# Shaping a minibinder against a bacterial Ig-like domain

The target is a bacterial Ig-like domain-containing protein from an Anaerolineae bacterium, or possibly one domain of it: MIKRLCWLLVLGGLAGCNLMADTTTPTPPATPDVPQVAFNAPPNRVQVFDGVLMDLDIVAQDTTAGIARVELYVDGELHTEGEPEVPPTPLFRVSMNWYAQGVGFHTLTAVAYRPDDTPSQEATIVVEVVART

The starting design is a minibinder of 94 residues: QSRRYAEGYINDIDIIAEAKDLEGLELVLNQSSYNMRGILRKDELPPEFAEEYISRLKSVLEEIKRSGIRSELVEEKIKAYEDFIEELERKLAQ

Backbone model:
């Protein structure tokens, strides 16, 4: 077994003297107070045959105000959206469908929203549609 | 809404049946397994489409078993689909 240790020494600029003047322990980066969204399935870069119906398993969460809706974009265009049965909800899991048509790479993007339209960060996966043989 | 996609789920079975070699079969079985959870959550799958879906899926799984195409992944996915069929049959029986 070969360990792939890419010893890329990033030798540029690590000798910044300014970092040594900071005596405080770094605070972990704050998580933005926005909704969270992710694709639970399929995985990023999944290969699928042209013409299959895909189920997209999307999970959105927000403890501040809850999730009002989730939007799904395919190749930058709004494809569909989903709402909880009783919005808002702190945890919303939704299945959205997409016909995987067109050989090549397709970018799927999910965005979740609070009732006040505060958006999540975008969750993105790429799907590779391949020709049937 | 779920009625709109029922024909798509049946078409996906036909795409599984079209696989001609190990690489294609592993790809489509792996891809299609991500759909099982969505199908099980769709209480609105019309009974007539569900019955056809199950019948076609059983037929395709038997064809795969007879095909001589073998791998650990293929066998794992066949078992997962058999368990999935049992779950669907239970939902139809309620």
């Amino acid at each position: 077994m070969i360990k792939r240790l890419c010893w890329l020494l990033v030798l540029g600029g690590l000798a910044g003297c300014n970092l040594m003047a900071d005596t405080t322990t770094p605070t972990p980066p704050a998580t933005p107070d926005v909704p969270q969204v992710a694709f639970n399935a399929p995985p990023n870069r999944v290969q699928v045959f042209d013409g299959v119906l895909m189920d997209l398993d999307i999970v959105a969460q927000d403890t501040t105000a809850g999730i009002a809706r989730v939007e799904l974009y395919v190749d930058g265009e709004l494809h569909t959206e989903g709402e909880p049965e009783v919005p808002p909800t702190p945890l919303f899991r939704v299945s959205m469908n997409w016909y995987a048509q067109g050989v090549g790479f397709h970018t799927l993007t999910a965005v979740a929203y609070r009732p006040d339209d505060t958006p999540s960060q975008e969750a993105t996966i790429v799907v590779e549609v391949v020709a049937r043989t | 809404q779920s009625r709109r996609y029922a024909e798509g789920y049946i078409n996906d079975i036909d795409i599984i049946a079209e696989a001609k070699d190990l690489e294609g079969l592993e790809l489509v079985l792996n891809q299609s397994s991500y759909n099982m959870r969505g199908i099980l959550r769709k209480d609105e799958l019309p009974p007539e489409f569900a019955e056809e879906y199950i019948s076609r899926l059983k037929s395709v799984l038997e064809e795969i078993k007879r095909s001589g195409i073998r791998s650990e992944l293929v066998e794992e996915k066949i078992k997962a689909y058999e368990d999935f069929i049992e779950e669907l049959e239970r939902k139809l029986a309620q």

The site lies mostly on the target's β-strands. It includes a nonpolar stretch formed by Val48, Phe49, Val52 and Leu53, the charged residues Asp55, Asp57, Arg93 and Arg132, and a loop bearing Pro42 and Pro43. The binder meets it with two helices and an adjoining loop.

Every structure and binding outcome here is computed, and none is measured. Mutations always refer to the binder, and each variant is made from the best design so far, called the incumbent.

## The strand edge and its surroundings

Variant 1 combines p.Gly8Ser and p.Asn35His. In helix 1, Gly8 only grazes target Leu53 and Tyr99. In helix 2, Asn35 hydrogen-bonds to the backbone of target Leu53 and Asp55 and rests against the latter. Against the incumbent, this variant loses heavily on predicted affinity. No reliable binding arrangement emerges. A histidine ring may fit the backbone less well than an amide, but the serine could also be responsible.

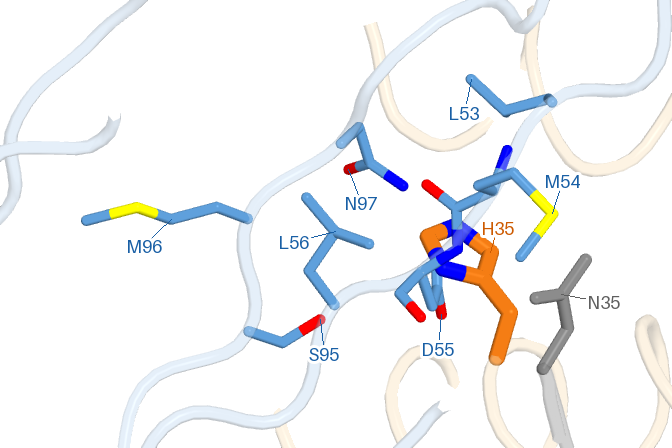
The p.Asn35His mutation, laid onto the earlier design's pose near target Leu53, Met54 and Asp55, with the old side chain gray, the new one orange and target residues blue. Here and below, any dashes link polar atoms that lie close in one sampled model; the discussion ignores those that don't recur across predictions.

Variant 2 pairs p.Asn35Asp with p.Arg37Met, changing the same backbone partner and an arginine that sits near the like-charged target Arg93. The interface is predicted to bind far worse, and the binder cannot be placed with confidence. Aspartate lacks asparagine's hydrogen-bond donor and brings negative charge toward target Asp55, which may outweigh any relief from removing the arginine.

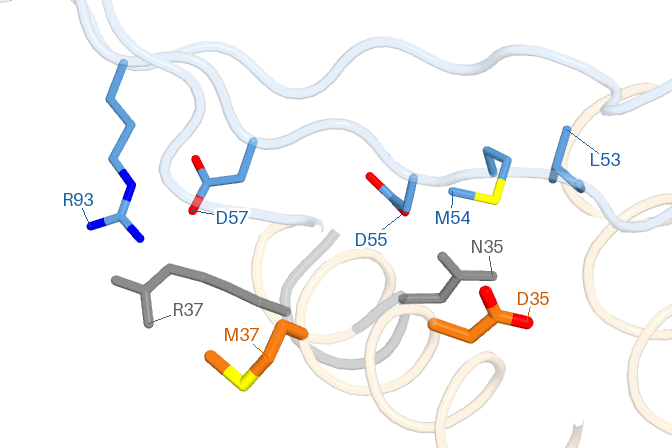
The p.Asn35Asp and p.Arg37Met mutations, with target Leu53, Asp55, Asp57 and Arg93.

Variant 3 carries p.Tyr5Arg and p.Arg41Lys. Binder Tyr5 lies against target Leu53, Asn97 and Tyr99, while binder Arg41 is close to target Arg93. Our model estimates that the pair greatly diminishes binding. The resulting complex is too uncertain to inspect. Since lysine preserves the charge at position 41, loss of the aromatic ring is the likelier cause.

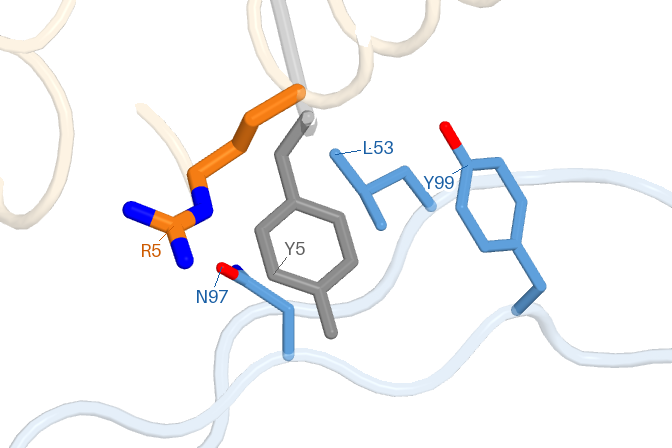
The p.Tyr5Arg mutation beside target Leu53, Asn97 and Tyr99.

Variant 4 introduces p.Tyr34Arg and p.Lys42Arg. Tyr34, in helix 2, covers target Pro42, Pro43 and Val46, and Lys42, in the binder's loop, hydrogen-bonds to target Ser95. The variant falls far behind the incumbent in predicted affinity, with no dependable pose. Aromatic rings stack well on prolines, so a flexible, charged arginine may be a poor substitute for Tyr34.

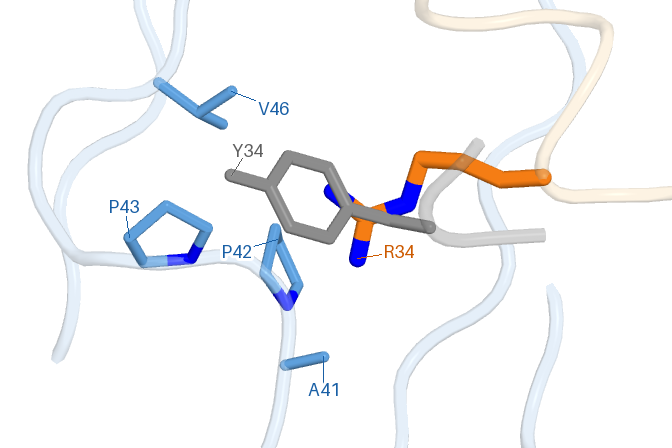
The p.Tyr34Arg mutation beside target Ala41, Pro42, Pro43 and Val46.

Variant 5 joins p.Lys20Ala and p.Ile39Met. Lys20 occupies a binder loop without lasting target contact, and Ile39, in helix 2, just brushes target Asp55. The modelled interface binds much worse, and its geometry is uncertain. The old contacts do not explain this result.

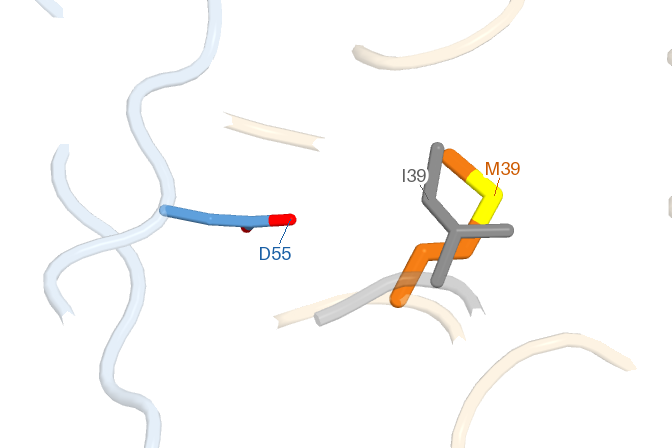
The p.Ile39Met mutation near target Asp55.

## The Phe49 patch and its flanks

Variant 6 makes p.Tyr9Arg and p.Leu27Phe. Tyr9, in helix 1, leans on target Leu53 and hydrogen-bonds to target Asn97. Leu27, in helix 2, sits against target Gln47, Val48 and Phe49. Our model estimates that the pair boosts binding, and both mutations pass into the new incumbent.

Binder Arg9 hydrogen-bonds to the backbone of target Leu53 and forms a salt bridge with target Asp55, while Phe27 keeps the leucine's partners. Binder Tyr5 trades its packing on target Leu53 for packing and a hydrogen bond with Asp55. Binder Asp12 gives up its packing on target Val52 and its bond to the Leu53 backbone. The new polar contacts plausibly account for the gain, although neither mutation is tested alone.

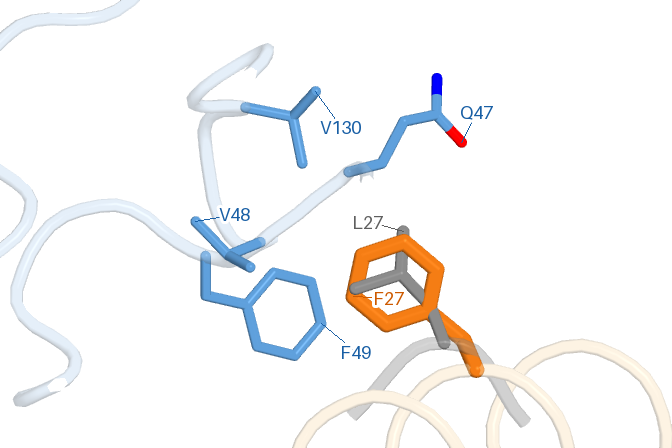
The p.Leu27Phe mutation with target Gln47, Val48, Phe49 and Val130.

Variant 7 contains p.Ile15Trp and p.Lys42Trp. Ile15, in helix 1, nestles against target Phe49 and Arg132, and binder Lys42 now only skims target Asn97. Against the incumbent, the variant loses by a wide margin on predicted affinity. No convincing complex is found, perhaps because tryptophan is too bulky for the space isoleucine fills.

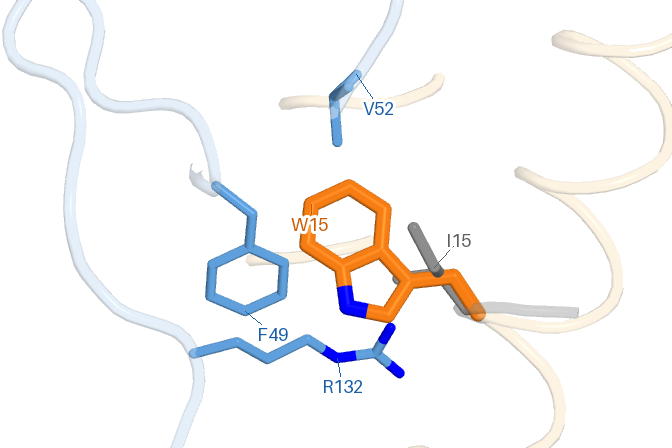
The p.Ile15Trp mutation, laid onto the earlier design's pose beside target Phe49, Val52 and Arg132.

Variant 8 alters helix 2 with p.Phe27Val and p.Arg37His. The phenylalanine contacts target Gln47, Val48 and Phe49, and the arginine now rests on target Asp57. This interface is expected to bind far worse. Binder Val27 no longer reaches target Val48, His37 makes only glancing contact with target Asp57 and Arg93, and binder Tyr5 leaves target Asn97. Both shorter side chains probably loosen the fit.

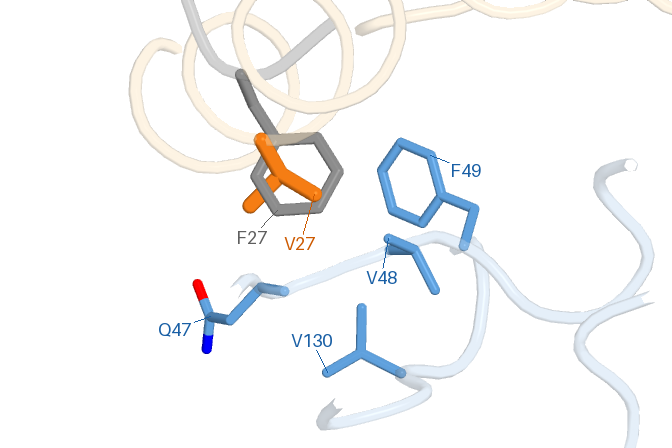
The p.Phe27Val mutation with target Gln47, Val48, Phe49 and Val130.

Variant 9 alters helix 1 with p.Tyr5Pro and p.Gly8Lys. The tyrosine lies against target Asp55 and hydrogen-bonds to it, while the glycine grazes target Leu53. Our model estimates that binding diminishes sharply, and it offers no trustworthy pose. Proline cannot supply the tyrosine's hydrogen bond and can distort a helix, and lysine may crowd the neighbouring strand.

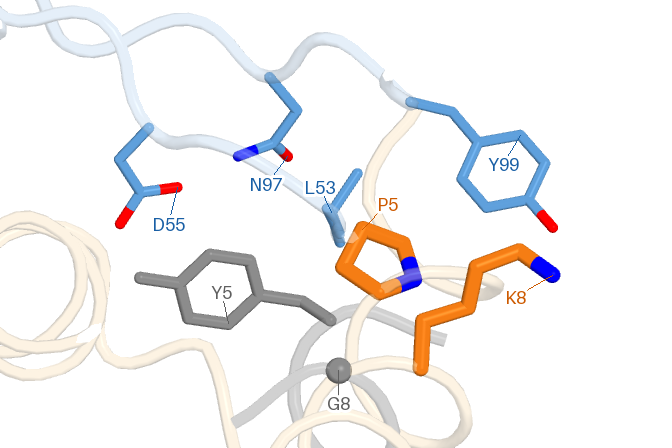
The p.Tyr5Pro and p.Gly8Lys mutations near target Leu53, Asp55, Asn97 and Tyr99.

Variant 10 combines p.Arg4Val and p.Tyr34Asp. Binder Arg4 has only marginal contact with target Leu53, whereas Tyr34 spreads over target Ala41, Pro42, Pro43 and Val46. Predicted affinity drops far below the incumbent's, and the binder's position is unresolved. As in variant 4, a charged residue replaces a ring on a nonpolar surface, which suggests a shared cause.

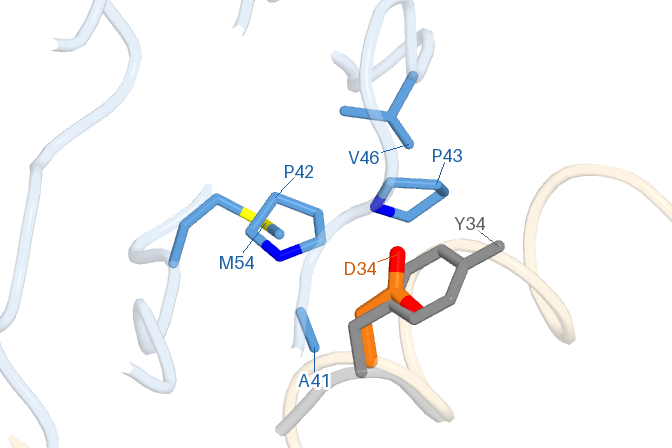
The p.Tyr34Asp mutation, laid onto the earlier design's pose near target Ala41, Pro42, Pro43 and Val46.

Variant 11 makes p.Phe27Leu and p.Val28Ala. These helix 2 neighbours both touch target Phe49, and Phe27 also meets target Gln47 and Val48. The interface is predicted to bind far better, so this variant becomes the incumbent, carrying Arg9, Leu27 and Ala28.

The restored leucine keeps the same partners, while the alanine scarcely reaches target Phe49. Binder Asn35 shifts its packing from target Asp55 to Met54, Arg41 settles against target Arg93, and Lys42 regains its bond to target Ser95. Binder Arg9 loses its salt bridge, and Tyr5 its packing on target Asn97. Less bulk beside Phe49 may let helix 2 seat better along its length, though the credit belongs to the pair.

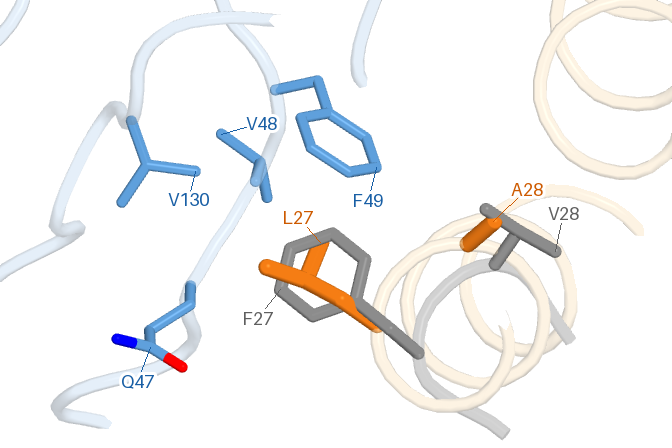
The p.Phe27Leu and p.Val28Ala mutations with target Gln47, Val48, Phe49 and Val130.

Variant 12 carries p.Leu27Ser and p.Arg41Asp. The leucine spans target Gln47 to Phe49. The arginine forms a salt bridge with target Asp57 and lies against target Arg93 despite their like charges. Our model estimates that these mutations strongly diminish binding. Binder Ser27 retains only target Phe49, Asp41 has no steady partner, and Asn35 leaves target Met54. Lost nonpolar packing and charge reversal near target Asp57 probably outweigh the gains, which include the return of binder Arg9's salt bridge.

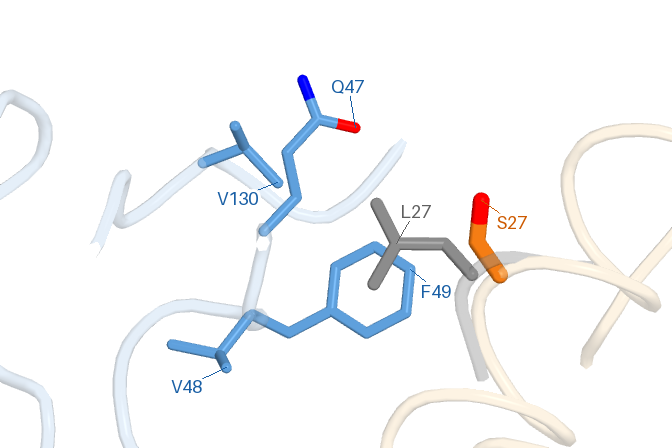
The p.Leu27Ser mutation with target Gln47, Val48, Phe49 and Val130.

Variant 13 pairs p.Arg9Gln with p.Leu27Phe. The arginine bonds to the backbone of target Leu53, and the leucine covers target Gln47 to Phe49. Against the incumbent, the variant loses badly on computed affinity, leaving no reliable contacts to examine. Phe27 is accommodated in variant 6, so the cause may be the loss of Arg9 or a different fit for the ring beside binder Ala28.

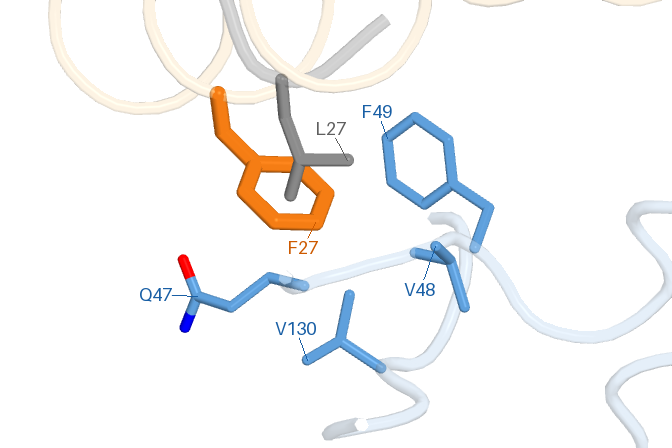
The p.Leu27Phe mutation of variant 13 beside target Gln47, Val48, Phe49 and Val130.

## The target backbone from Leu53 to Asp55

Variant 14 introduces p.Gly8Leu and p.Asn35Arg. The glycine brushes target Leu53, and the asparagine rests on target Met54 while bonding to the Asp55 backbone. The modelled interface binds far worse. Binder Leu8 gains packing on target Leu53 and Tyr99, and Arg35 meets target Val52 and Asp55 and bonds to the Leu53 backbone. However, binder Tyr5 moves from target Asp55 to Leu53 and Asn97, and binder Leu27 loses target Val48. The larger side chains seem to make their contacts by displacing others.

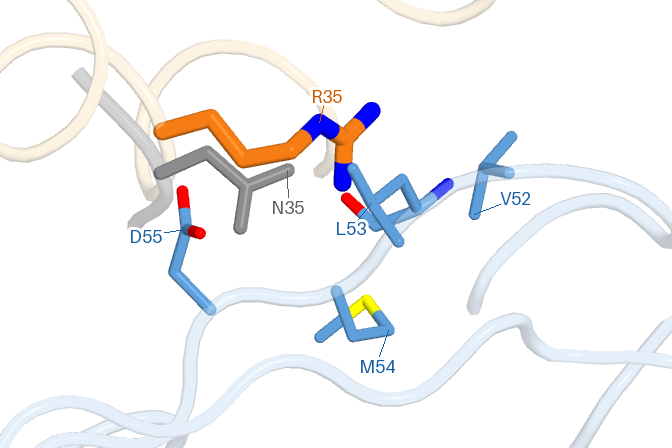
The p.Asn35Arg mutation along target Val52, Leu53, Met54 and Asp55.

Variant 15 replaces the same residues, with the same prior contacts, through p.Gly8Ala and p.Asn35Tyr. Our model estimates a large decline in binding. Binder Ala8 touches target Leu53, and Tyr35 lies on target Met54 and Asp55 without the backbone hydrogen bond. Added packing apparently cannot make up for the fit of the small amide.

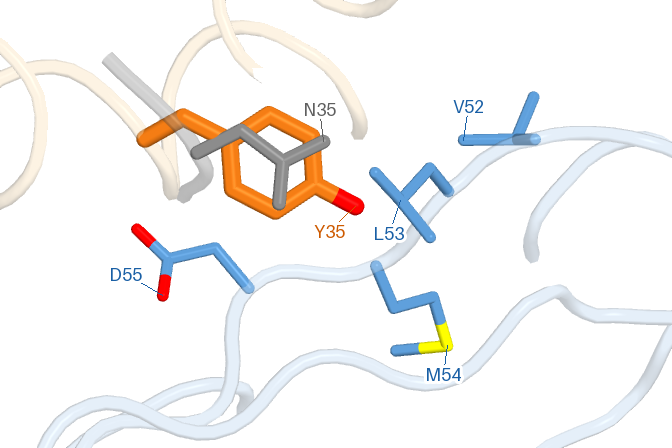
The p.Asn35Tyr mutation along target Val52, Leu53, Met54 and Asp55.

Variant 16 combines p.Asp12Asn, at a helix 1 residue that now only grazes target Val52, with p.Asn35Gln, at the partner of target Met54 and Asp55. It trails the incumbent by a wide margin in predicted affinity. Both new amides bond to the backbone of target Leu53, with Asn12 lying on target Val52 and Leu53 and Gln35 on target Asp55. Binder Arg9 loses its own bond to that backbone, and Tyr5 leaves target Asp55 for its original partners. Even conservative changes may thus rearrange a polar network unfavorably.

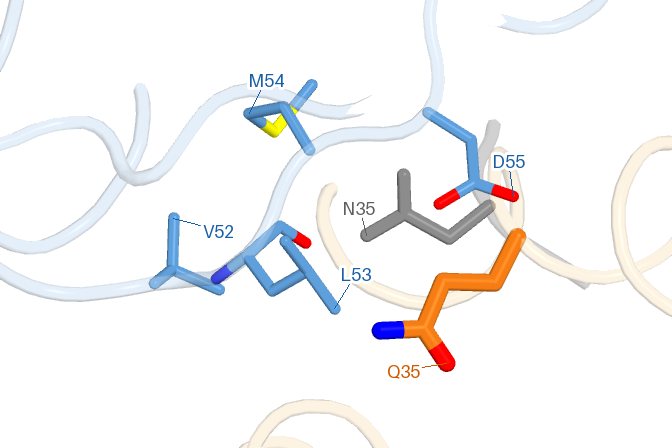
The p.Asn35Gln mutation along target Val52, Leu53, Met54 and Asp55.

## The interface as a whole

The best design is variant 11, which differs from the start by p.Tyr9Arg and p.Val28Ala and is predicted to bind far better: QSRRYAEGRINDIDIIAEAKDLEGLELALNQSSYNMRGILRKDELPPEFAEEYISRLKSVLEEIKRSGIRSELVEEKIKAYEDFIEELERKLAQ

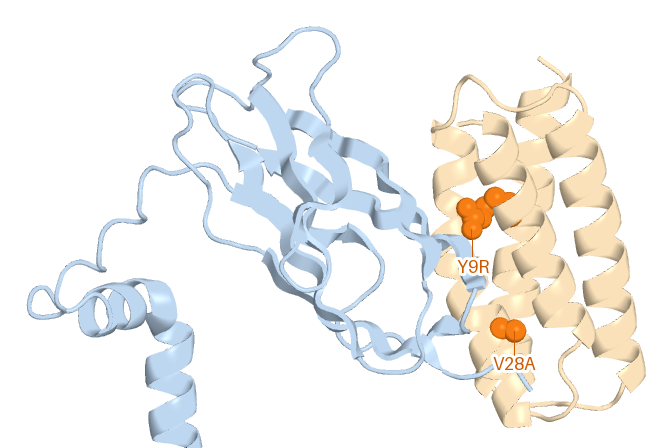
The final complex, with the target pale blue, the binder pale orange and the side chains that differ from the start as orange spheres.

Because every variant changes two residues, preferences at single positions remain inferences. Around target Phe49, the predictions favor moderately sized nonpolar side chains on the binder: Ile15 and Leu27, with a small Ala28 alongside. Binder Gln31 adds a bond to the Phe49 backbone, and an aromatic Tyr34 covers the target's proline loop.

Along target Leu53 to Asp55, they favor well-placed hydrogen-bond donors, namely binder Tyr5, Arg9 and a compact Asn35, with glycine kept at position 8. At the margins, the favored design pairs binder Glu18 with target Arg132, binder Arg41 with target Asp57, and binder Lys42 with target Ser95.

The predictions argue against charged replacements for the binder's interface tyrosines, shorter side chains at position 27, added bulk at positions 8, 15 or 35, and acidic residues at 35 or 41, where they would face the target's aspartates.